An antibody Fv designed against UPF0122 protein DD626_04665

The target was UPF0122 protein DD626_04665 from Bacillota, or possibly one domain of it: MDRFEISTLRSYYGALLTQRQNDLLVMHYDEDLSFGEIANIVGISRQAVLDGINKGEKHLCEYEQKLRLVEKDKKMHAVIDSLEKVDNQTAKNCAQQLRLLMEE

The starting design was an antibody Fv: VH: EVQLLESGGGLVQPGGSLRLSCAASGFTISDYDMSWVRQAPGKGLELVSDIIPGDDGVATYYSDSVKDRFTISRDDSKNTLYLQMNSLRAEDTAVYYCTVIDDSDRIYWGQGTLVTVSS VL: DIQLTQSPSSLSASVGDRVTITCRASQSPILSYNMEVHWYQQKPGKAPKLLIYRTSRLDSGVPSRFSGSGSGTDFTLTISSLQPEDFATYYCQHFRARPYTFGGGTKVEIK

Computed backbone of the complex, before any changes:
Amino acid sequence: MDRFEISTLRSYYGALLTQRQNDLLVMHYDEDLSFGEIANIVGISRQAVLDGINKGEKHLCEYEQKLRLVEKDKKMHAVIDSLEKVDNQTAKNCAQQLRLLMEE
Amino acid sequence: EVQLLESGGGLVQPGGSLRLSCAASGFTISDYDMSWVRQAPGKGLELVSDIIPGDDGVATYYSDSVKDRFTISRDDSKNTLYLQMNSLRAEDTAVYYCTVIDDSDRIYWGQGTLVTVSS
Amino acid sequence: DIQLTQSPSSLSASVGDRVTITCRASQSPILSYNMEVHWYQQKPGKAPKLLIYRTSRLDSGVPSRFSGSGSGTDFTLTISSLQPEDFATYYCQHFRARPYTFGGGTKVEIK
């Protein structure tokens, strides 16, 4: 299984996390805060921050293992890229329409 | 300024007991993760035990090599961390360091106290 | 438990050399996501001294010839131009999950 960045996994599966888990992941991975700094901001122990981040990461990994949405999108974009290379305007138009559908 | 001062080391016979102390200043020990780390002569660093603040009291960890023989504790009124070492063995001979993790996840070290277990 | 393996266990180098030390964490699903390590310098008879925290951040007063990098489970400490005071033993440590274990150390010797 390919390893994906936490920010990528959150873009697909973040709605399935608790608000607390999502907030902790954002602070650590996107804002580059230490576990101690996050603990002070949130008002919980450093260990509780670590536990919440670990649970959030574990959930994201499990969701991709079961649903494979990130992997399927990657494969679909590769097929669309190949379709765009065909010297045919209908093929190029279909590829562009597929890209728009996937961005919804 | 964060300072950690270990004491209580010395020479002891196998099967004996010692209590190490770590007097802390510059922070409140009940708010932070604290550990004992040891280093046998010519060897690397080994985590011995830690004590971590929690809502239901403190959470403690012990390495397998010391479990059931050593007890970590603290006295919040004296701002002091302790390590009670019982049933000491020759392999417990080491310099024992007290450590604390700060808000930036940096780790501060005391100077260490030597424990020698010898017949 | 997360195990840290340092490589090499010892090395000999001359003043002015570029030195690189590696630290690898044992694999687990959790470790595949942005683990961080600290690096320490220890001289005989002294407590370890923090050099680098959170993989790449220099601690206060540490010379800029020290740098750290890495991600996932693979990390490096680099000394760009070795000085006489840099001959010491170097340790990595993680703090991602209890217990917060150490690498086995890398002894940097003259010559």

The site spanned several target helices and their connecting loops. Heavy-chain D33 and D105 formed salt bridges with target R46, while heavy-chain D103 and D105 hydrogen-bonded to the target stretch from S34 to N40. Light-chain R54 and R57 paired with target D32, and light-chain R96 with target E57. Residue numbers here run sequentially along each chain and follow no antibody scheme.

All structures, and all verdicts on whether binding improved, worsened or held, were computed rather than measured. Each candidate was compared with the best design up to that point, which we will call the parent sequence.

The first candidate combined heavy-chain S104N with light-chain I30M, and its predicted affinity fell far below that of the parent sequence. The serine had only brushed target S34 and E37, and the isoleucine had only brushed target E57. The new complex could not be modelled reliably, so the contacts do not explain the loss or show which substitution caused it. Both were discarded.

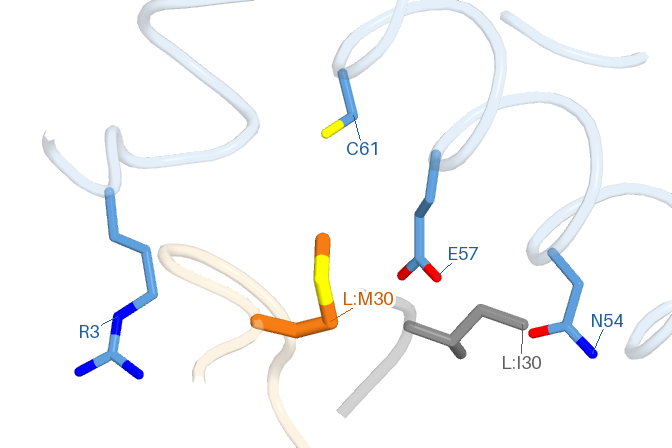
Light-chain I30M is overlaid on the parent's pose near target R3, N54, E57 and C61, with the old side chain gray, the new one orange and target residues blue. The close-ups each come from a single predicted structure, whose polar contacts are dashed; the text goes by what most predictions agree on, which may be fewer bonds.

The candidate with light-chain Y33H and E36T was predicted to lose much of its affinity. The tyrosine had rested against target I6 and C61 and made a backbone hydrogen bond to target Y29. The glutamate had sat near target D32, a like charge. Histidine's smaller, more polar ring may have cost more than removing that repulsion could repay, but the two changes were not separated and gave no trustworthy structure. The starting design remained the parent.

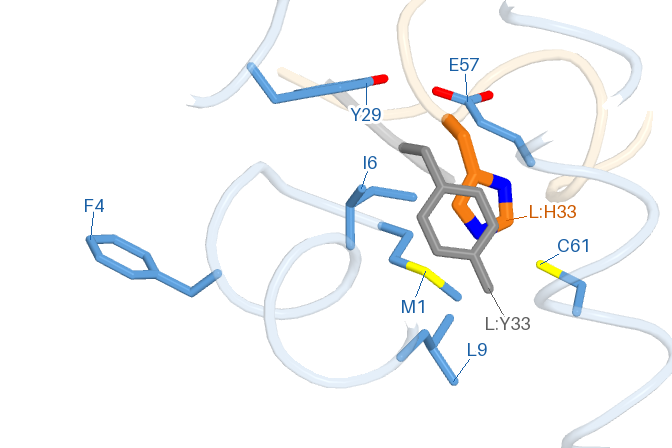
Light-chain Y33H is shown with target residues including I6, Y29 and C61.

With light-chain R54Q in place, modelled binding was far weaker than for the parent sequence. This CDR-L2 arginine had formed a salt bridge with target D32, hydrogen-bonded to its backbone and lain against target S34. Glutamine is shorter and neutral, so it cannot supply the salt bridge. The rejected candidate's placement was uncertain, but as a single substitution it tied the loss to this position.

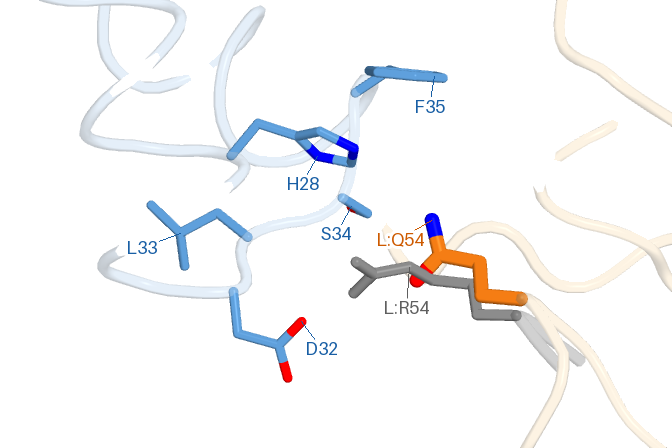
Light-chain R54Q is overlaid on the parent's pose beside target H28, D32, L33, S34 and F35.

Heavy-chain I52V, in CDR-H2, brought a predicted gain in binding. Isoleucine and valine both packed against target Q47, but with valine present, heavy-chain D33 also made a hydrogen bond to that glutamine. Trimming a methyl group may have let the polar groups settle together while preserving the packing. This candidate became the parent sequence.

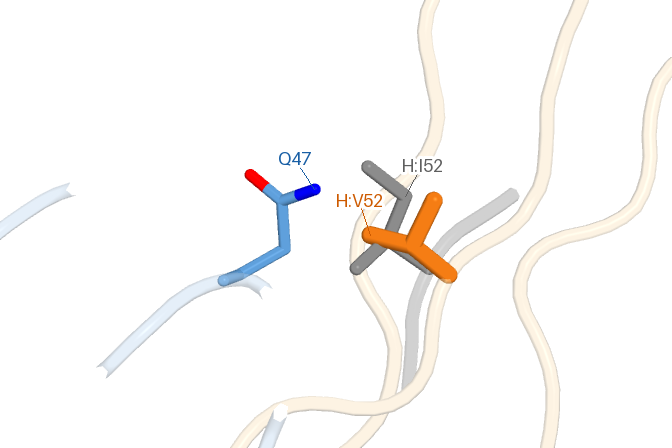
Heavy-chain I52V is shown beside target Q47.

For light-chain N34V, in CDR-L1, computed affinity rose. The asparagine had packed against target Y29, and the valine extended that contact to target M1, D2 and I6. Its neighbour, light-chain Y33, gave up packing with target R3 and I6. A compact nonpolar side chain plausibly suited this patch of methionine, isoleucine and tyrosine better than an amide did. The valine was carried forward.

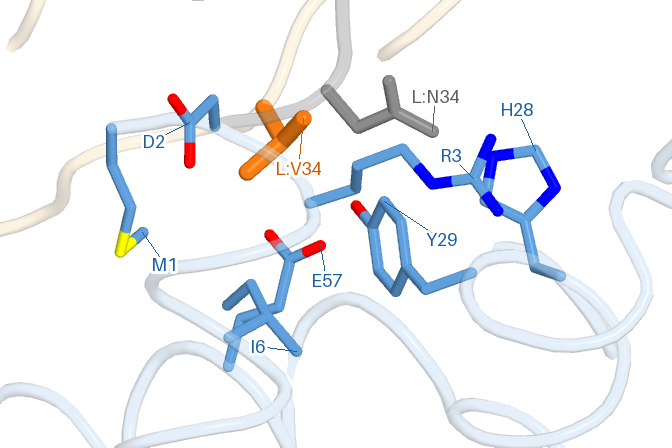
Light-chain N34V is shown with target residues including M1, D2, I6 and Y29.

The candidate pairing heavy-chain V52N and S104R was predicted to lose a great deal of affinity. The asparagine made no lasting contact where valine had met target Q47. The hydrogen bond from heavy-chain D33 to that glutamine also vanished, although light-chain R98 gained one. The new arginine, like the serine before it, only skimmed target S34 and E37. These contacts cast suspicion on V52N, but heavy-chain S104 had also changed in the first candidate, so its replacement could have contributed. Neither substitution was kept.

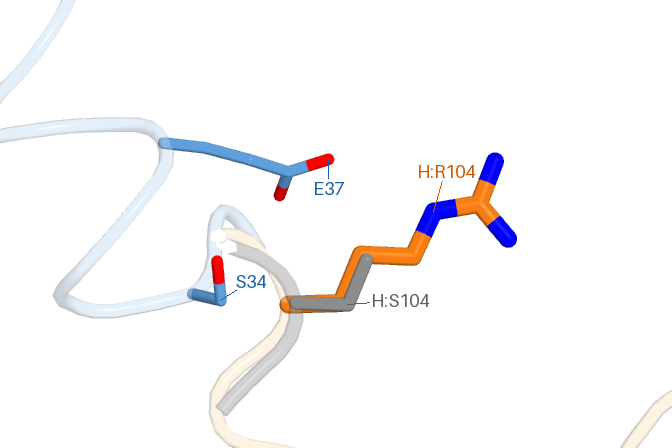
Heavy-chain S104R is shown near target S34 and E37.

With light-chain E36S and R54M together, expected binding was far weaker than for the parent sequence, and no dependable structure emerged. Serine removed the negative charge near target D32, while methionine removed a positive charge that had paired with it. Given the R54Q result, losing the arginine was the likelier cause, though a cost from the serine could not be excluded. The pair was dropped.

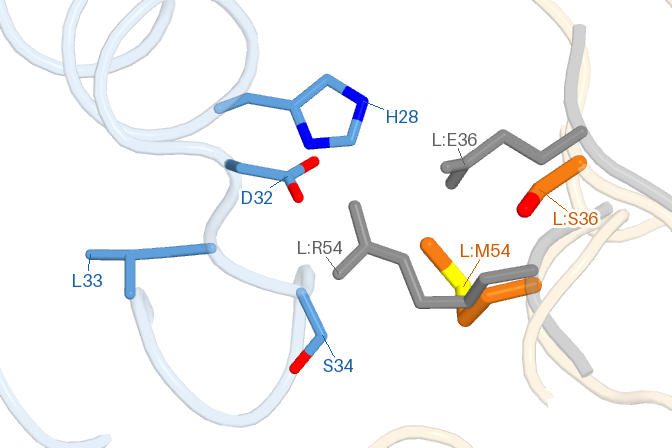
Light-chain R54M and E36S are shown with target H28, D32, L33 and S34.

Light-chain F95L, in CDR-L3, made no clear difference to predicted binding. Phenylalanine had packed against target F35, whereas leucine only grazed target F35, R46 and L50. The contact between the aromatic residues apparently contributed little, and the parent sequence stood.

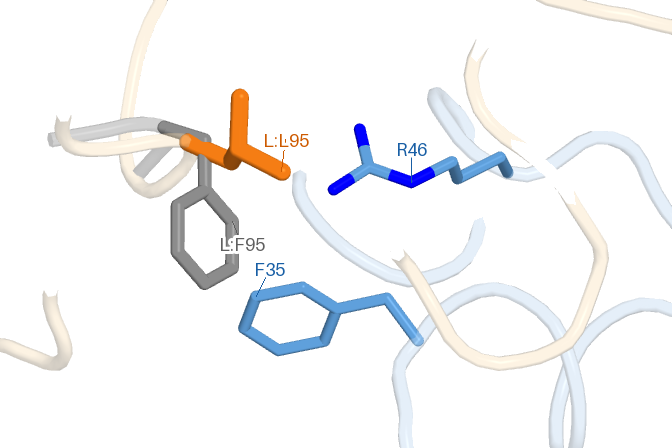
Light-chain F95L is shown with target F35 and R46.

For the candidate carrying light-chain R57K and R96K, predicted affinity rose. In CDR-L2, K57 preserved the salt bridge to target D32. In the parent's CDR-L3, R96 had packed against target F35 and paired with target E57. Its replacement kept that salt bridge, packed against target N54, and hydrogen-bonded to target Y29 and N54, with a backbone hydrogen bond to the latter as well. Lysine's compact charged tip may have fitted this polar cluster better than arginine's broad one. Neither substitution was tested alone, so the credit belonged to the pair, and both entered the parent sequence.

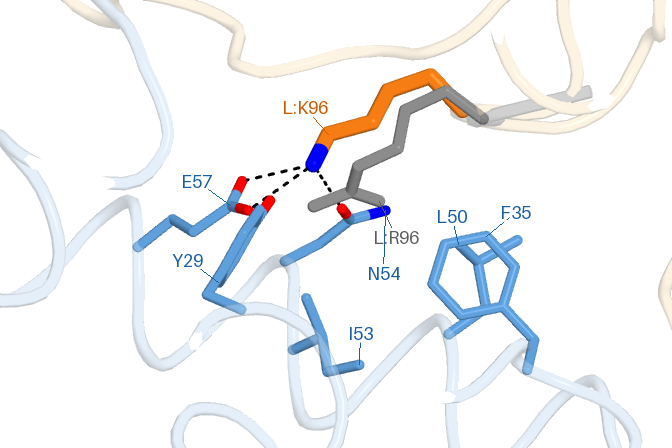
Light-chain R96K is shown with target residues including Y29, F35, N54 and E57.

The light-chain A97M candidate was expected to keep roughly the affinity of its parent. Alanine had lightly touched target L50 and N54, and methionine made only a glancing contact with the asparagine. The longer side chain seemed to find nothing to fill. A hydrogen bond appeared between light-chain E36 and target H28 without evident benefit, and the substitution was left out.

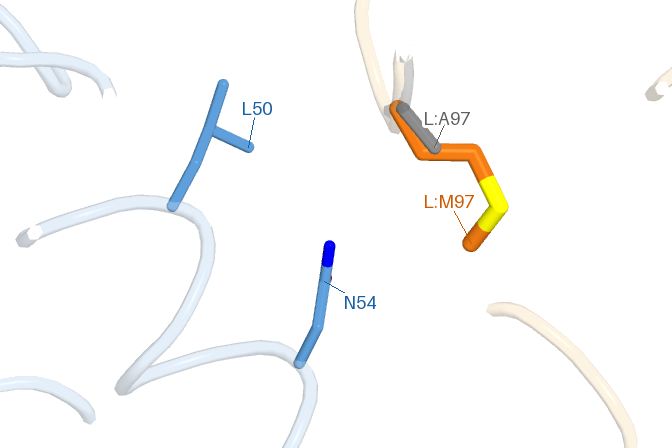
Light-chain A97M is shown near target L50 and N54.

With heavy-chain I101V and light-chain R54K in place, computed binding was weaker than for the parent sequence. The valine, in CDR-H3, still packed against target R46. The lysine, however, lost arginine's salt bridge and hydrogen bond to target D32 and merely brushed that loop. Contacts shifted elsewhere too: light-chain S32 reached target C61, light-chain V34 reached target E57, and light-chain Y100 lost a hydrogen bond to target R46. Positive charge alone seemed insufficient at light-chain position 54, where arginine's reach and hydrogen-bonding geometry probably mattered, although the valine may have shared the blame. Both were set aside.

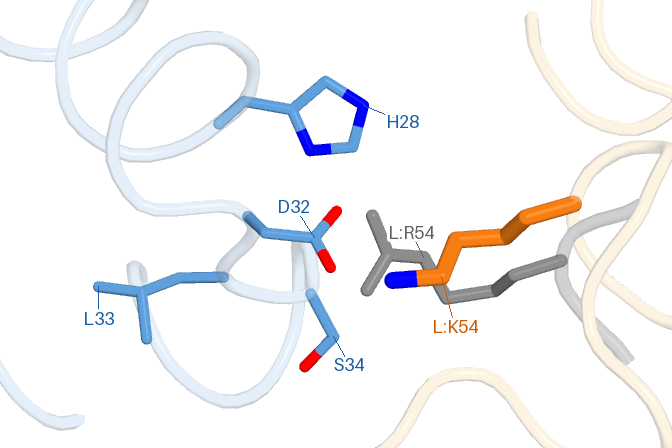
Light-chain R54K is shown with target H28, D32, L33 and S34.

Heavy-chain G54L combined with light-chain A97M had little consequence for predicted binding. The CDR-H2 glycine had scarcely met target S45, while leucine packed against target Q47, and neighbouring heavy-chain D55 gained contact with target I44. The methionine, like alanine, stayed at the fringe of target L50 and N54. The added packing brought no clear advantage, so the parent was retained.

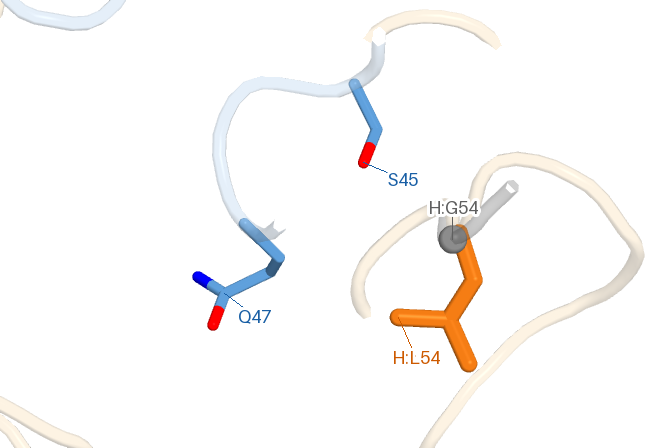
Heavy-chain G54L is shown with target S45 and Q47.

For light-chain L31S, in CDR-L1, modelled affinity stayed about level. Neither leucine nor serine engaged the target consistently, which probably explains the tolerance. Nearby, light-chain V34 gained packing with target R3, and light-chain E36 exchanged its closeness to target D32 for a hydrogen bond to target H28. The serine was not adopted.

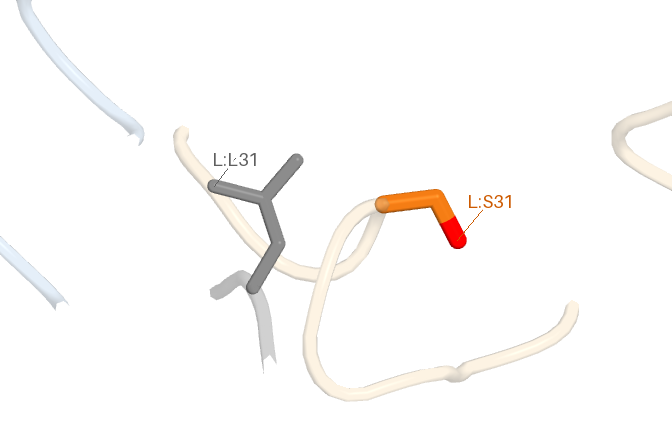
Light-chain L31S is shown with the parent overlaid on the new pose and no target residue near enough to draw.

Light-chain F95L, tried again in a parent that now held the two lysines, was predicted to keep about the same affinity. Here phenylalanine itself only grazed target F35, R46 and L50, and leucine did likewise. There seemed to be little contact to lose, and phenylalanine stayed.

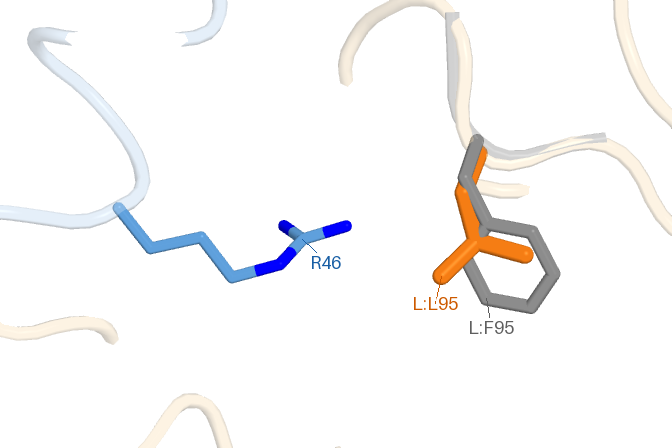
Light-chain F95L is shown near target R46.

With heavy-chain G54L alone, computed binding was about the same as for the parent sequence. Glycine's faint contact with target S45 again gave way to leucine packing against target Q47, and heavy-chain D55 again met target I44. This suggested that light-chain A97M had not been masking a benefit in the earlier pair. The parent was unchanged.

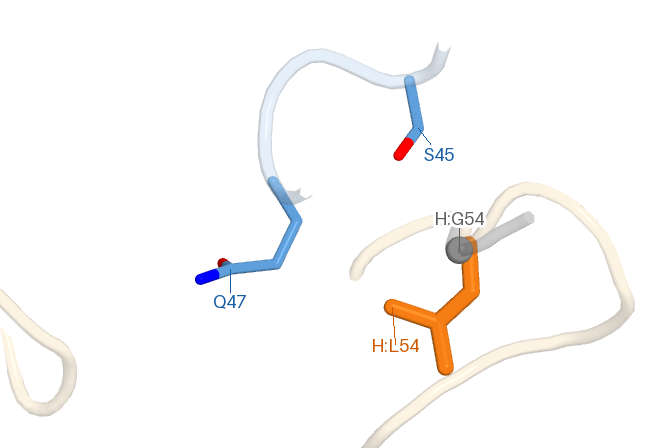
Heavy-chain G54L is shown beside target S45 and Q47.

Light-chain S32G, in CDR-L1, produced no appreciable difference in expected binding. Serine had skimmed target M1, and glycine skimmed target M1, E57 and C61. The hydroxyl appeared dispensable, but removing it offered no advantage and the serine remained.

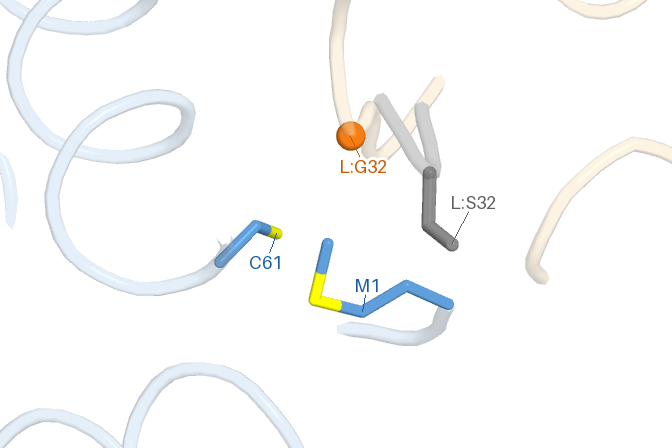
Light-chain S32G is shown near target M1 and C61.

The best design overall therefore carried heavy-chain I52V and light-chain N34V, R57K and R96K. It was predicted to bind far better than the starting design, with moderate confidence in the modelled interface.

Its sequence was: VH: EVQLLESGGGLVQPGGSLRLSCAASGFTISDYDMSWVRQAPGKGLELVSDIVPGDDGVATYYSDSVKDRFTISRDDSKNTLYLQMNSLRAEDTAVYYCTVIDDSDRIYWGQGTLVTVSS VL: DIQLTQSPSSLSASVGDRVTITCRASQSPILSYVMEVHWYQQKPGKAPKLLIYRTSKLDSGVPSRFSGSGSGTDFTLTISSLQPEDFATYYCQHFKARPYTFGGGTKVEIK

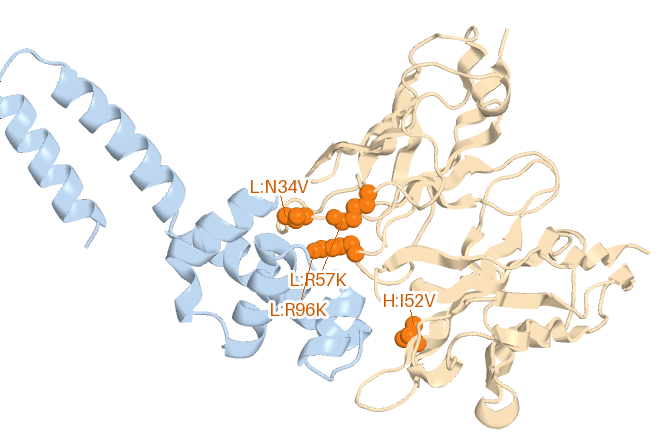
The whole final complex is shown with the target pale blue, the binder pale orange and the side chains that differ from the start as orange spheres.

So what did this target want from a binder? The predictions favored complementary charges with the right shape. Target D32 was met by light-chain R54 and by a positive residue at light-chain position 57, while light-chain K96 engaged target Y29, N54 and E57. Lysines at light-chain positions 57 and 96 were favored as a pair. Heavy-chain D33 and D105 paired with target R46, supported by hydrogen bonds to the target from heavy-chain D55 and D103 and light-chain Y100, although none of these five was varied. For packing, the predictions favored small branched side chains: valine at heavy-chain position 52 against target Q47, and valine at light-chain position 34 against target M1, I6 and Y29.

The clearest thing to avoid was replacing light-chain R54, since every candidate that did so had weaker predicted binding, even with lysine. Asparagine at heavy-chain position 52 and changes to heavy-chain I101 or S104 or light-chain I30, Y33 or E36 also deserved caution, though each was seen only in a pair. Extra bulk at heavy-chain position 54 or light-chain position 97, and smaller residues at light-chain positions 31, 32 and 95, were tolerated without reward. On the whole, the predictions favored keeping the salt bridges and refining the fit of residues already against the target.